# Tuning a nanobody against a YbaY family lipoprotein

The starting design is a 121-residue nanobody that sits across several strands and loops of its target, a YbaY family lipoprotein from Pseudomonadota.

Starting nanobody: QVQLVESGGGLVQAGGSLRLSCAASGFIYSNFERAWYRQAPGKEREWVAAIETITGKIRYADSVKGRFTISRDNAKNTVYLQMNSLKPEDTAVYYCNVLVSRPRFDYPFYWGQGTQVTVSA

Target: MAKIEGTVFYRERIALPPNAVVEIQLEDVSRADAMATVMATLTLNSENGPPYAFSIDYDPARIDSRMTYALRASIRVDDKLMFTTMDYTDPFSGNPVSVLVRRVPSNP

The two are predicted to dock like this:
């Protein structure tokens, strides 16, 4: 197994309660017209605020240089999606990886 | 462009049921989540329910748990909200939205125009 280490963070000046749940996924996103394939997932129930440190394990034998991979992250409070990735994050661009999440808008 | 059209709203007495539909058309890339929101007069739009595209995981706001059920029909690219045991406080315009994931691009949000649900006492 190999590891991707990094942090999940947001720039909004919003404090979340300690029951916030952070979920990180490594995905194969090569096919734009199909659902992504989840390669690895991690759920954090962190009492600390951002930046949320993580280390996600994956099988390097499943990585194909011809494919496109992304890190996806979300932060939920009481099951409501509060923040999610809205920009591409290359899981293999360096170590550690910073994963920016942005506030989910309530209105258009 | 993704277009979302809600239907199934109407007038119903308290305790009744309605089933809302949200049909999506246009280019739908990989999507991440389909959700229902609602907005009562003079209030902020609030989240009601969601279903994740990849996992199928379903989540509800506390105010609707046990009464509302979200479901989907992938062949029709449609999401449903079954609303049972309706209360006057459920009166709102109901909106669906989709959060679409694209490789190497941002995650656009698309909203429908809404469908009115009115629950009489």
């Amino acid at each position: 197994m190999a590891k991707i280490e990094g942090t999940v963070f947001y720039r909004e000046r919003i404090a979340l309660p300690p029951n916030a749940v952070v979920e990180i996924q490594l995905e194969d996103v090569s096919r734009a017209d199909a659902m992504a394939t989840v390669m690895a997932t991690l759920t954090l129930n962190s009492e600390n605020g951002p930046p949320y440190a993580f280390s996600i394990d994956y099988d390097p034998a499943r990585i194909d240089s011809r494919m496109t991979y992304a890190l996806r992250a979300s932060i939920r409070v009481d099951d409501k999606l509060m923040f999610t990735t809205m920009d591409y994050t290359d899981p293999f661009s360096g170590n550690p990886v910073s994963v920016l999440v942005r506030r989910v808008p309530s209105n258009p | 462009q993704v277009q979302l059209v809600e239907s199934g709203g109407g007038l119903v007495q308290a305790g009744g049921s309605l089933r809302l539909s949200c049909a999506a058309s246009g280019f739908i890339y990989s999507n991440f989540e389909r959700a229902w929101y609602r907005q009562a007069p003079g209030k902020e739009r609030e989240w009601v329910a969601a279903i994740e595209t990849i996992t199928g995981k379903i989540r509800y706001a506390d105010s609707v748990k046990g009464r509302f059920t979200i479901s989907r029909d992938n062949a029709k690219n449609t999401v449903y909200l079954q609303m049972n045991s309706l209360k006057p406080e459920d009166t709102a315009v109901y909106y669906c939205n989709v959060l679409v994931s694209r490789p190497r691009f941002d995650y656009p949000f698309y909203w429908g125009q809404g469908t009115q649900v009115t629950v009489s006492a």

Numbering runs sequentially along each chain, without an antibody scheme, and residues belong to the binder unless assigned to the target. All structures and binding outcomes here are computer predictions, not measurements.

E33 in CDR1 and E52 in CDR2 form salt bridges with target R76, while R59 pairs with target D79. In CDR3, Y107 makes a backbone hydrogen bond with target M86, and F109 rests on target V104 and P105. The framework contributes R45, W47 and W111. Each trial is compared with the best design so far, called the reference.

## CDR1 and the surface around target R72

Trial 1 modifies the binder through I28T and S101R, and predicted affinity holds steady. T28 gains contact with target D33. Serine 101 hydrogen-bonds to target R72, and the arginine bonds to both target R72 and T84. It also brings two positive charges together, which may offset the added contacts. Neither change is kept.

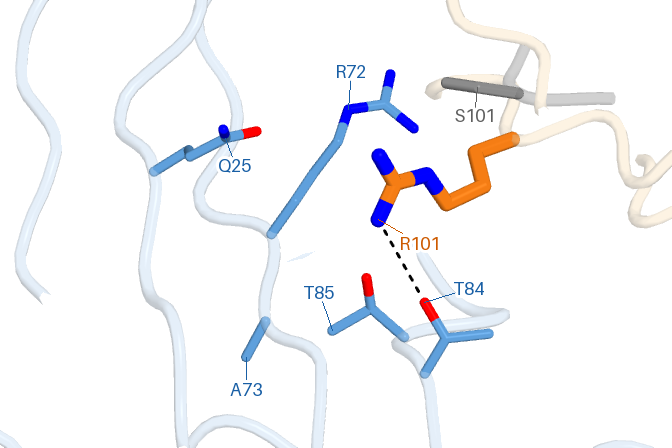
S101R beside target R72 and T84, with the old side chain gray, the new one orange and target residues blue. These views use one predicted model apiece and draw its polar contacts as dashes; the text counts only contacts that most of the models share.

For I28T alone, in trial 2, the predicted verdict is neutral. Isoleucine has no lasting contact here, threonine only grazes target D33, and nearby S30 settles against target M35. Position 28 appears peripheral, and the reference stands.

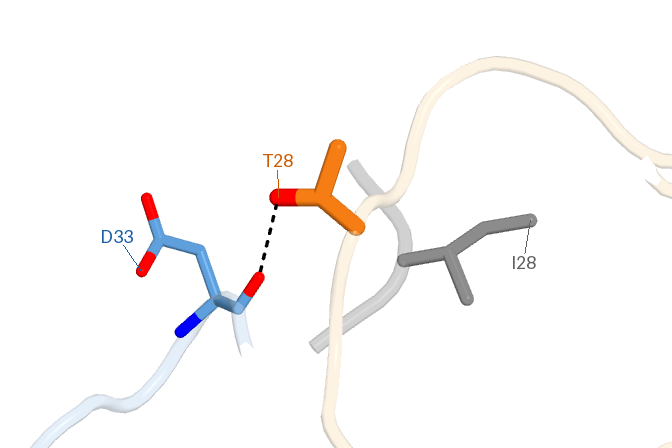
I28T near target D33, with the old binder laid onto the new pose.

By the model's reckoning, the S30I, E33D and R104T variant of trial 3 binds more weakly than the reference. Position 30 stays marginal, and T104 loses the arginine's hydrogen bond to target T68. D33 keeps its charge but loses the salt bridge to target R76, plausibly because aspartate is one methylene shorter than glutamate. That is a likely cost, although the trial does not isolate it.

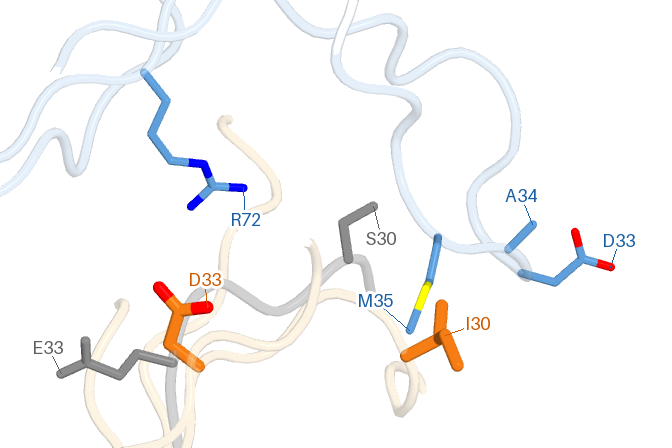
S30I and E33D with target D33, A34, M35 and R72, the old binder superimposed on the new pose.

## CDR3 packing and the charges around target R76

Trial 4 introduces P103I and F109H, which greatly weaken predicted affinity. In the reference, P103 lies against target V29, and F109 covers target V104 and P105. The variant cannot be placed reliably, so its contacts are unknown. Removing proline may loosen the loop, and the more polar histidine may suit a nonpolar patch poorly.

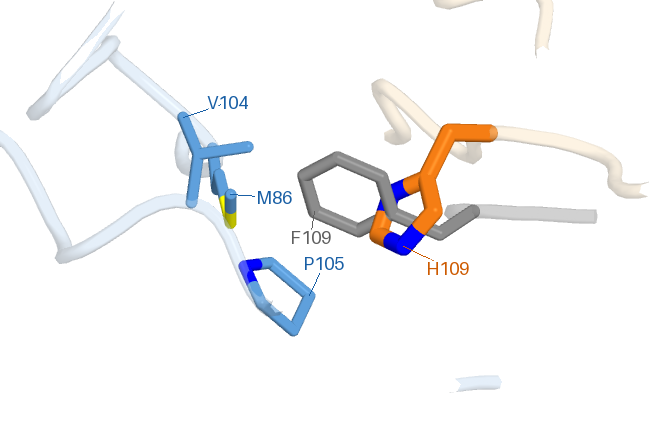
F109H with target M86, V104 and P105.

Trial 5, R59E with F105R, reads as a large loss in computed affinity. F105 only brushes target M86 in the reference, whereas R59 forms a salt bridge with target D79. No dependable pose emerges, but a glutamate facing that aspartate could turn attraction into repulsion. The new charge at position 105 may also contribute.

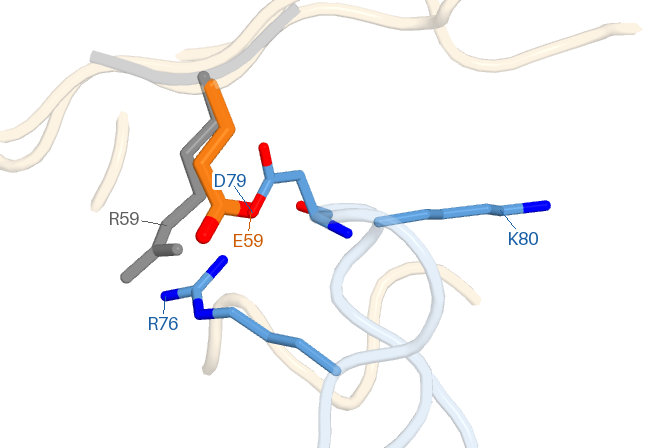
R59E with target R76, D79 and K80, the variant laid onto the earlier design's pose.

With F105L and F109S, in trial 6, the binder is predicted to hold the target far less tightly. Again its placement is uncertain. Leucine preserves the nonpolar character of position 105, but a small, polar serine is unlikely to cover target V104 and P105 as phenylalanine does. Together with trial 4, this casts suspicion on the loss of F109.

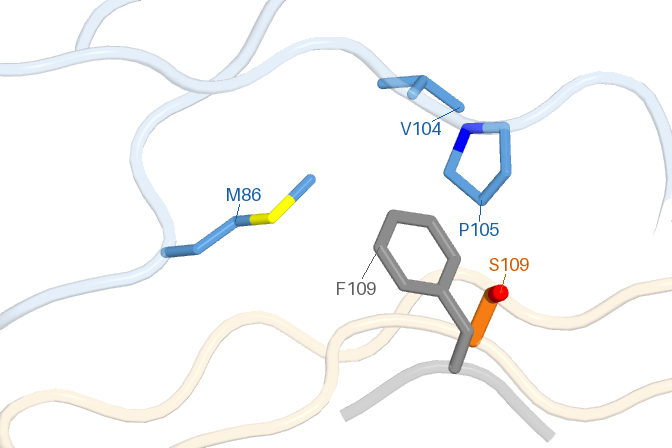
F109S with target M86, V104 and P105.

Trial 7 alters the binder through E52R alone, and predicted affinity falls sharply. E52 lies near target E23, a like charge, but forms a salt bridge with target R76. Although the variant has no trustworthy pose, the result suggests that pairing with that arginine matters more than relieving the repulsion between the acids.

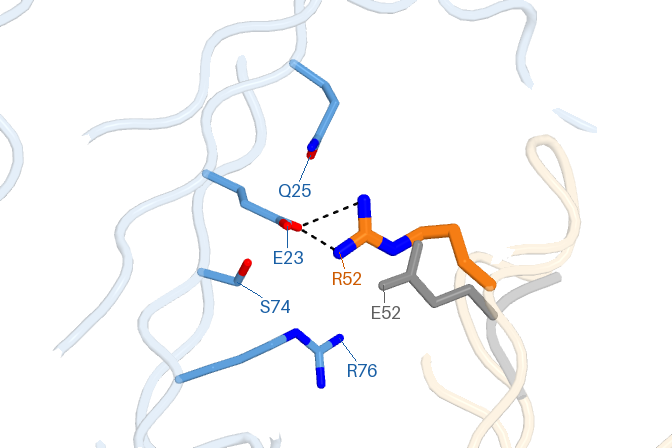
E52R among target E23, Q25, S74 and R76.

## CDR3 and the target's loops

For R104H and D106F, in trial 8, the computed verdict is neutral. H104 gives up the hydrogen bond to target T68, and F106 merely skims target M86, much as the aspartate does. The bond therefore seems dispensable, which points further toward E33D as the problem in trial 3. The starting design remains the reference.

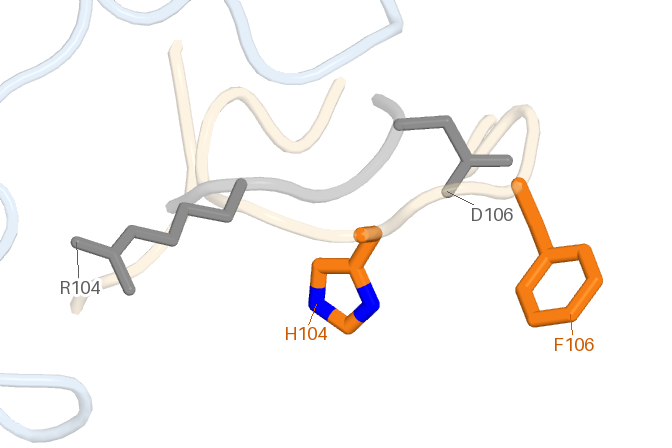
R104H and D106F, with the old binder laid onto the new pose and no target residue close enough to draw.

The model rates the D106R and P108H variant of trial 9 a stronger binder than the reference. Direct contacts do not explain this, since R106 only grazes target M86 and position 108 has no steady partner before or after. Removing a negative charge near target D87 might help, as might a different loop shape. Both changes are carried forward.

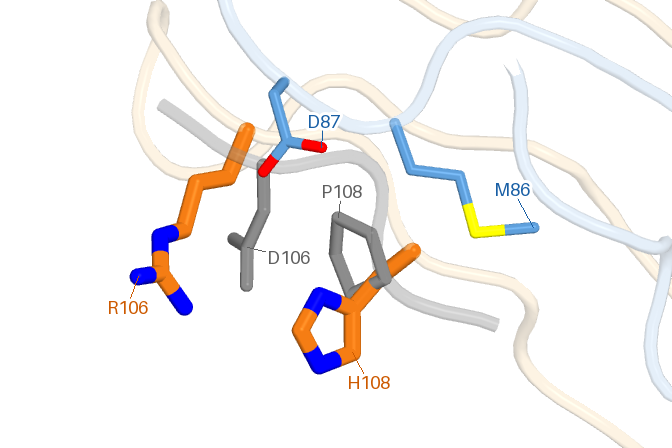
D106R and P108H with target M86 and D87.

Trial 10 returns to S101R, which now improves predicted affinity. In this reference, S101 has no stable contact. The longer arginine lies against target V29 and hydrogen-bonds to the backbone of target R31 and A34, a good use of a side chain rich in donors. In trial 1 it sits beside the positive target R72 instead, so its value appears to depend on the surrounding loop. S101R joins the reference.

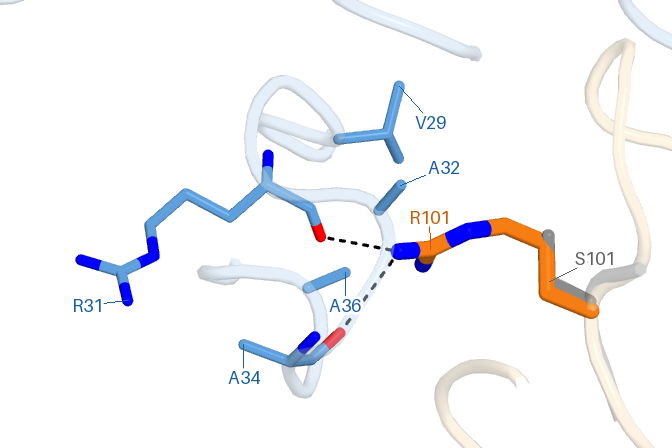
S101R with target V29, R31, A32, A34 and A36.

## The nonpolar patch and the CDR1 and CDR2 contacts

Trial 11, F32G with F109I, amounts to a loss in modelled affinity. Glycine removes the ring that rests on target R72. F109 by now spans target T84, M86, V104 and P105, and isoleucine retains only the last, suggesting that nonpolar character alone cannot replace a broad ring. The binder also shifts, gaining contacts through CDR1 while R101 loses its hold on target V29 and R31. The two changes cannot be judged separately.

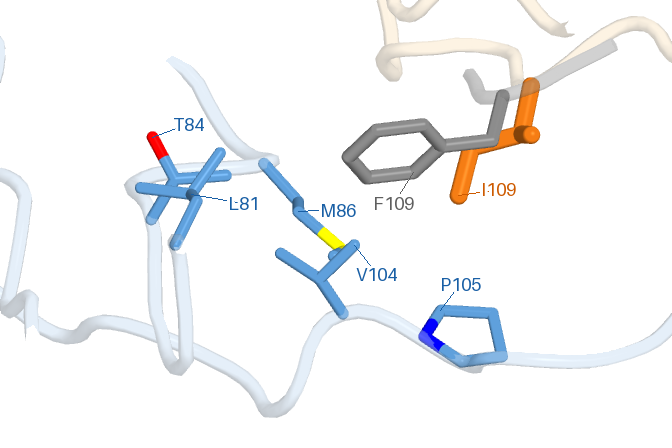
F109I with target L81, T84, M86, V104 and P105.

With I28T, in trial 12, the binder is expected to bind just as tightly. Either side chain only brushes target D33. Elsewhere, F105 gains a backbone hydrogen bond with target Y88 and Y107 meets target D87, while R101 loses its bond to target A34. These differences may cancel, and the change is not kept.

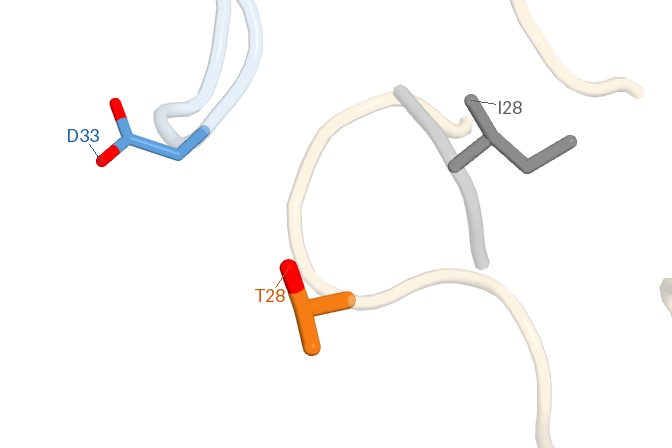
I28T beside target D33, with the old binder superimposed on the new pose.

Trial 13 changes the binder through E52Q and F109T, and predicted affinity drops steeply. No reliable pose is available to explain it. Glutamine has the reach of glutamate but lacks the charge for a salt bridge with target R76, while threonine offers much less surface to the patch around target V104. Either or both could be responsible.

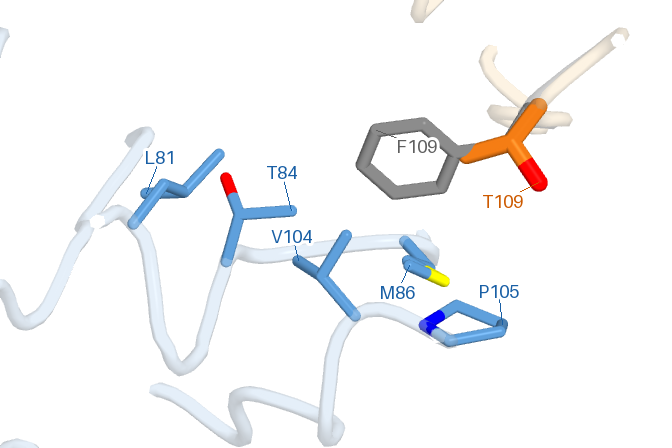
F109T with target L81, T84, M86, V104 and P105.

For Y29K and T53G, in trial 14, the predicted effect on binding is neutral. Y29 leans on target A32 and T53 on target M35, whereas their replacements make only glancing contact with that loop. New packing of F27 against target D33 and R45 against target N107 may compensate. The reference is unchanged.

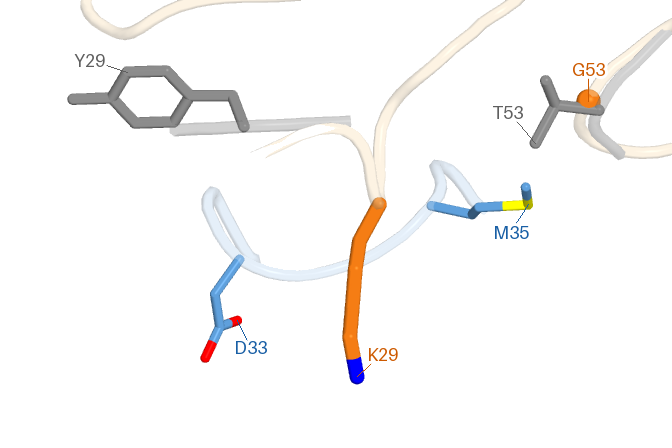
Y29K and T53G with target D33 and M35, the old binder laid onto the new pose.

By the model's estimate, the I28F and E52N variant of trial 15 is a weaker binder than the reference. Neither new residue keeps a steady contact. Position 28 has little to lose, but the short, neutral N52 forfeits the salt bridge to target R76. As in trials 7 and 13, the result is consistent with a need for negative charge here.

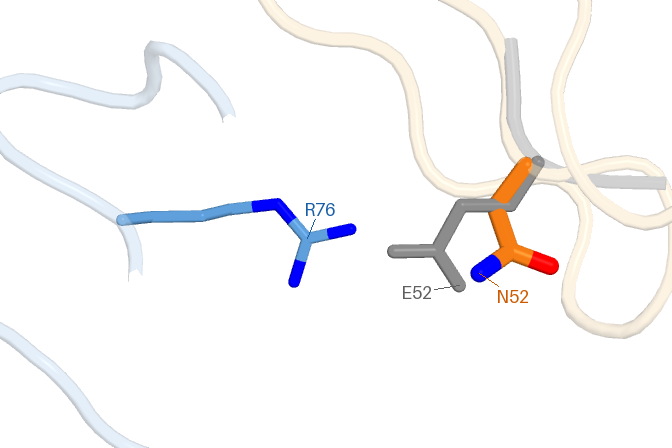
E52N with target R76.

Trial 16 combines S30M, F32I and F105I, which improve predicted affinity. Where serine meets only target M35, the long, flexible methionine lies along target D33, A34 and M35. I32 retains little of the ring's contact with target R72, so that packing appears expendable. I105 leaves target T68, stays against target V29 and Y88, and adds a backbone hydrogen bond with the latter. I54 also gains contact with target A36. No single change can take the credit, and all three are kept.

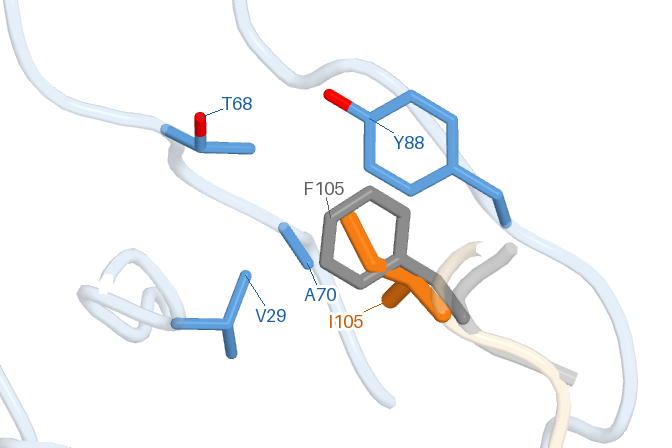
F105I with target V29, T68, A70 and Y88.

## The whole interface

The best design comes from trial 16 and carries S30M, F32I, S101R, F105I, D106R and P108H. It is predicted to bind far better than the starting design, and its interface is modelled with confidence.

Final nanobody: QVQLVESGGGLVQAGGSLRLSCAASGFIYMNIERAWYRQAPGKEREWVAAIETITGKIRYADSVKGRFTISRDNAKNTVYLQMNSLKPEDTAVYYCNVLVRRPRIRYHFYWGQGTQVTVSA

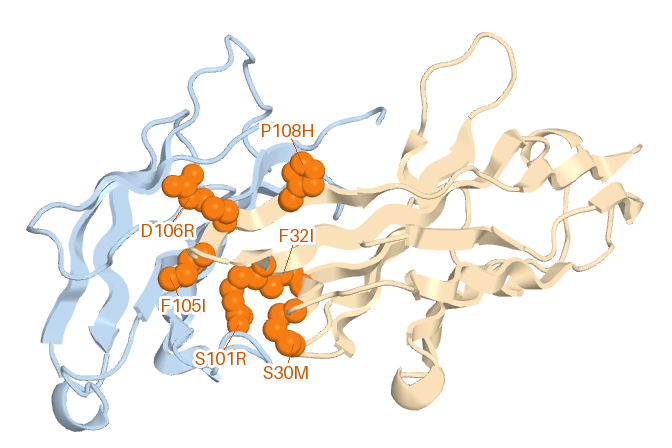
The final complex, with the target pale blue, the binder pale orange and side chains that differ from the start as orange spheres.

The predictions favor a binder that matches the target's charges, with glutamates at 33 and 52 for target R76 and arginine at 59 for target D79. They also favor keeping the aromatic contacts, especially F109 across target T84, M86, V104 and P105. Y107 on target R72, T85 and M86, W47 on target D79 and K80, and W111 on the target's C-terminal tail also carry the modelled interface, though no trial varies them.

Along the target loop from V29 to A36, the favored design has an arginine at 101 that reaches the backbone, in the company of R106 and H108, and nonpolar side chains at 30, 54 and 105. Positions 28, 29, 53 and 104 appear more tolerant.

The clearest change to avoid is charge reversal at 52. On the evidence of combined changes, the predictions also discourage neutralizing E52, shortening E33, reversing the charge of R59, or replacing F109 with a smaller or more polar residue.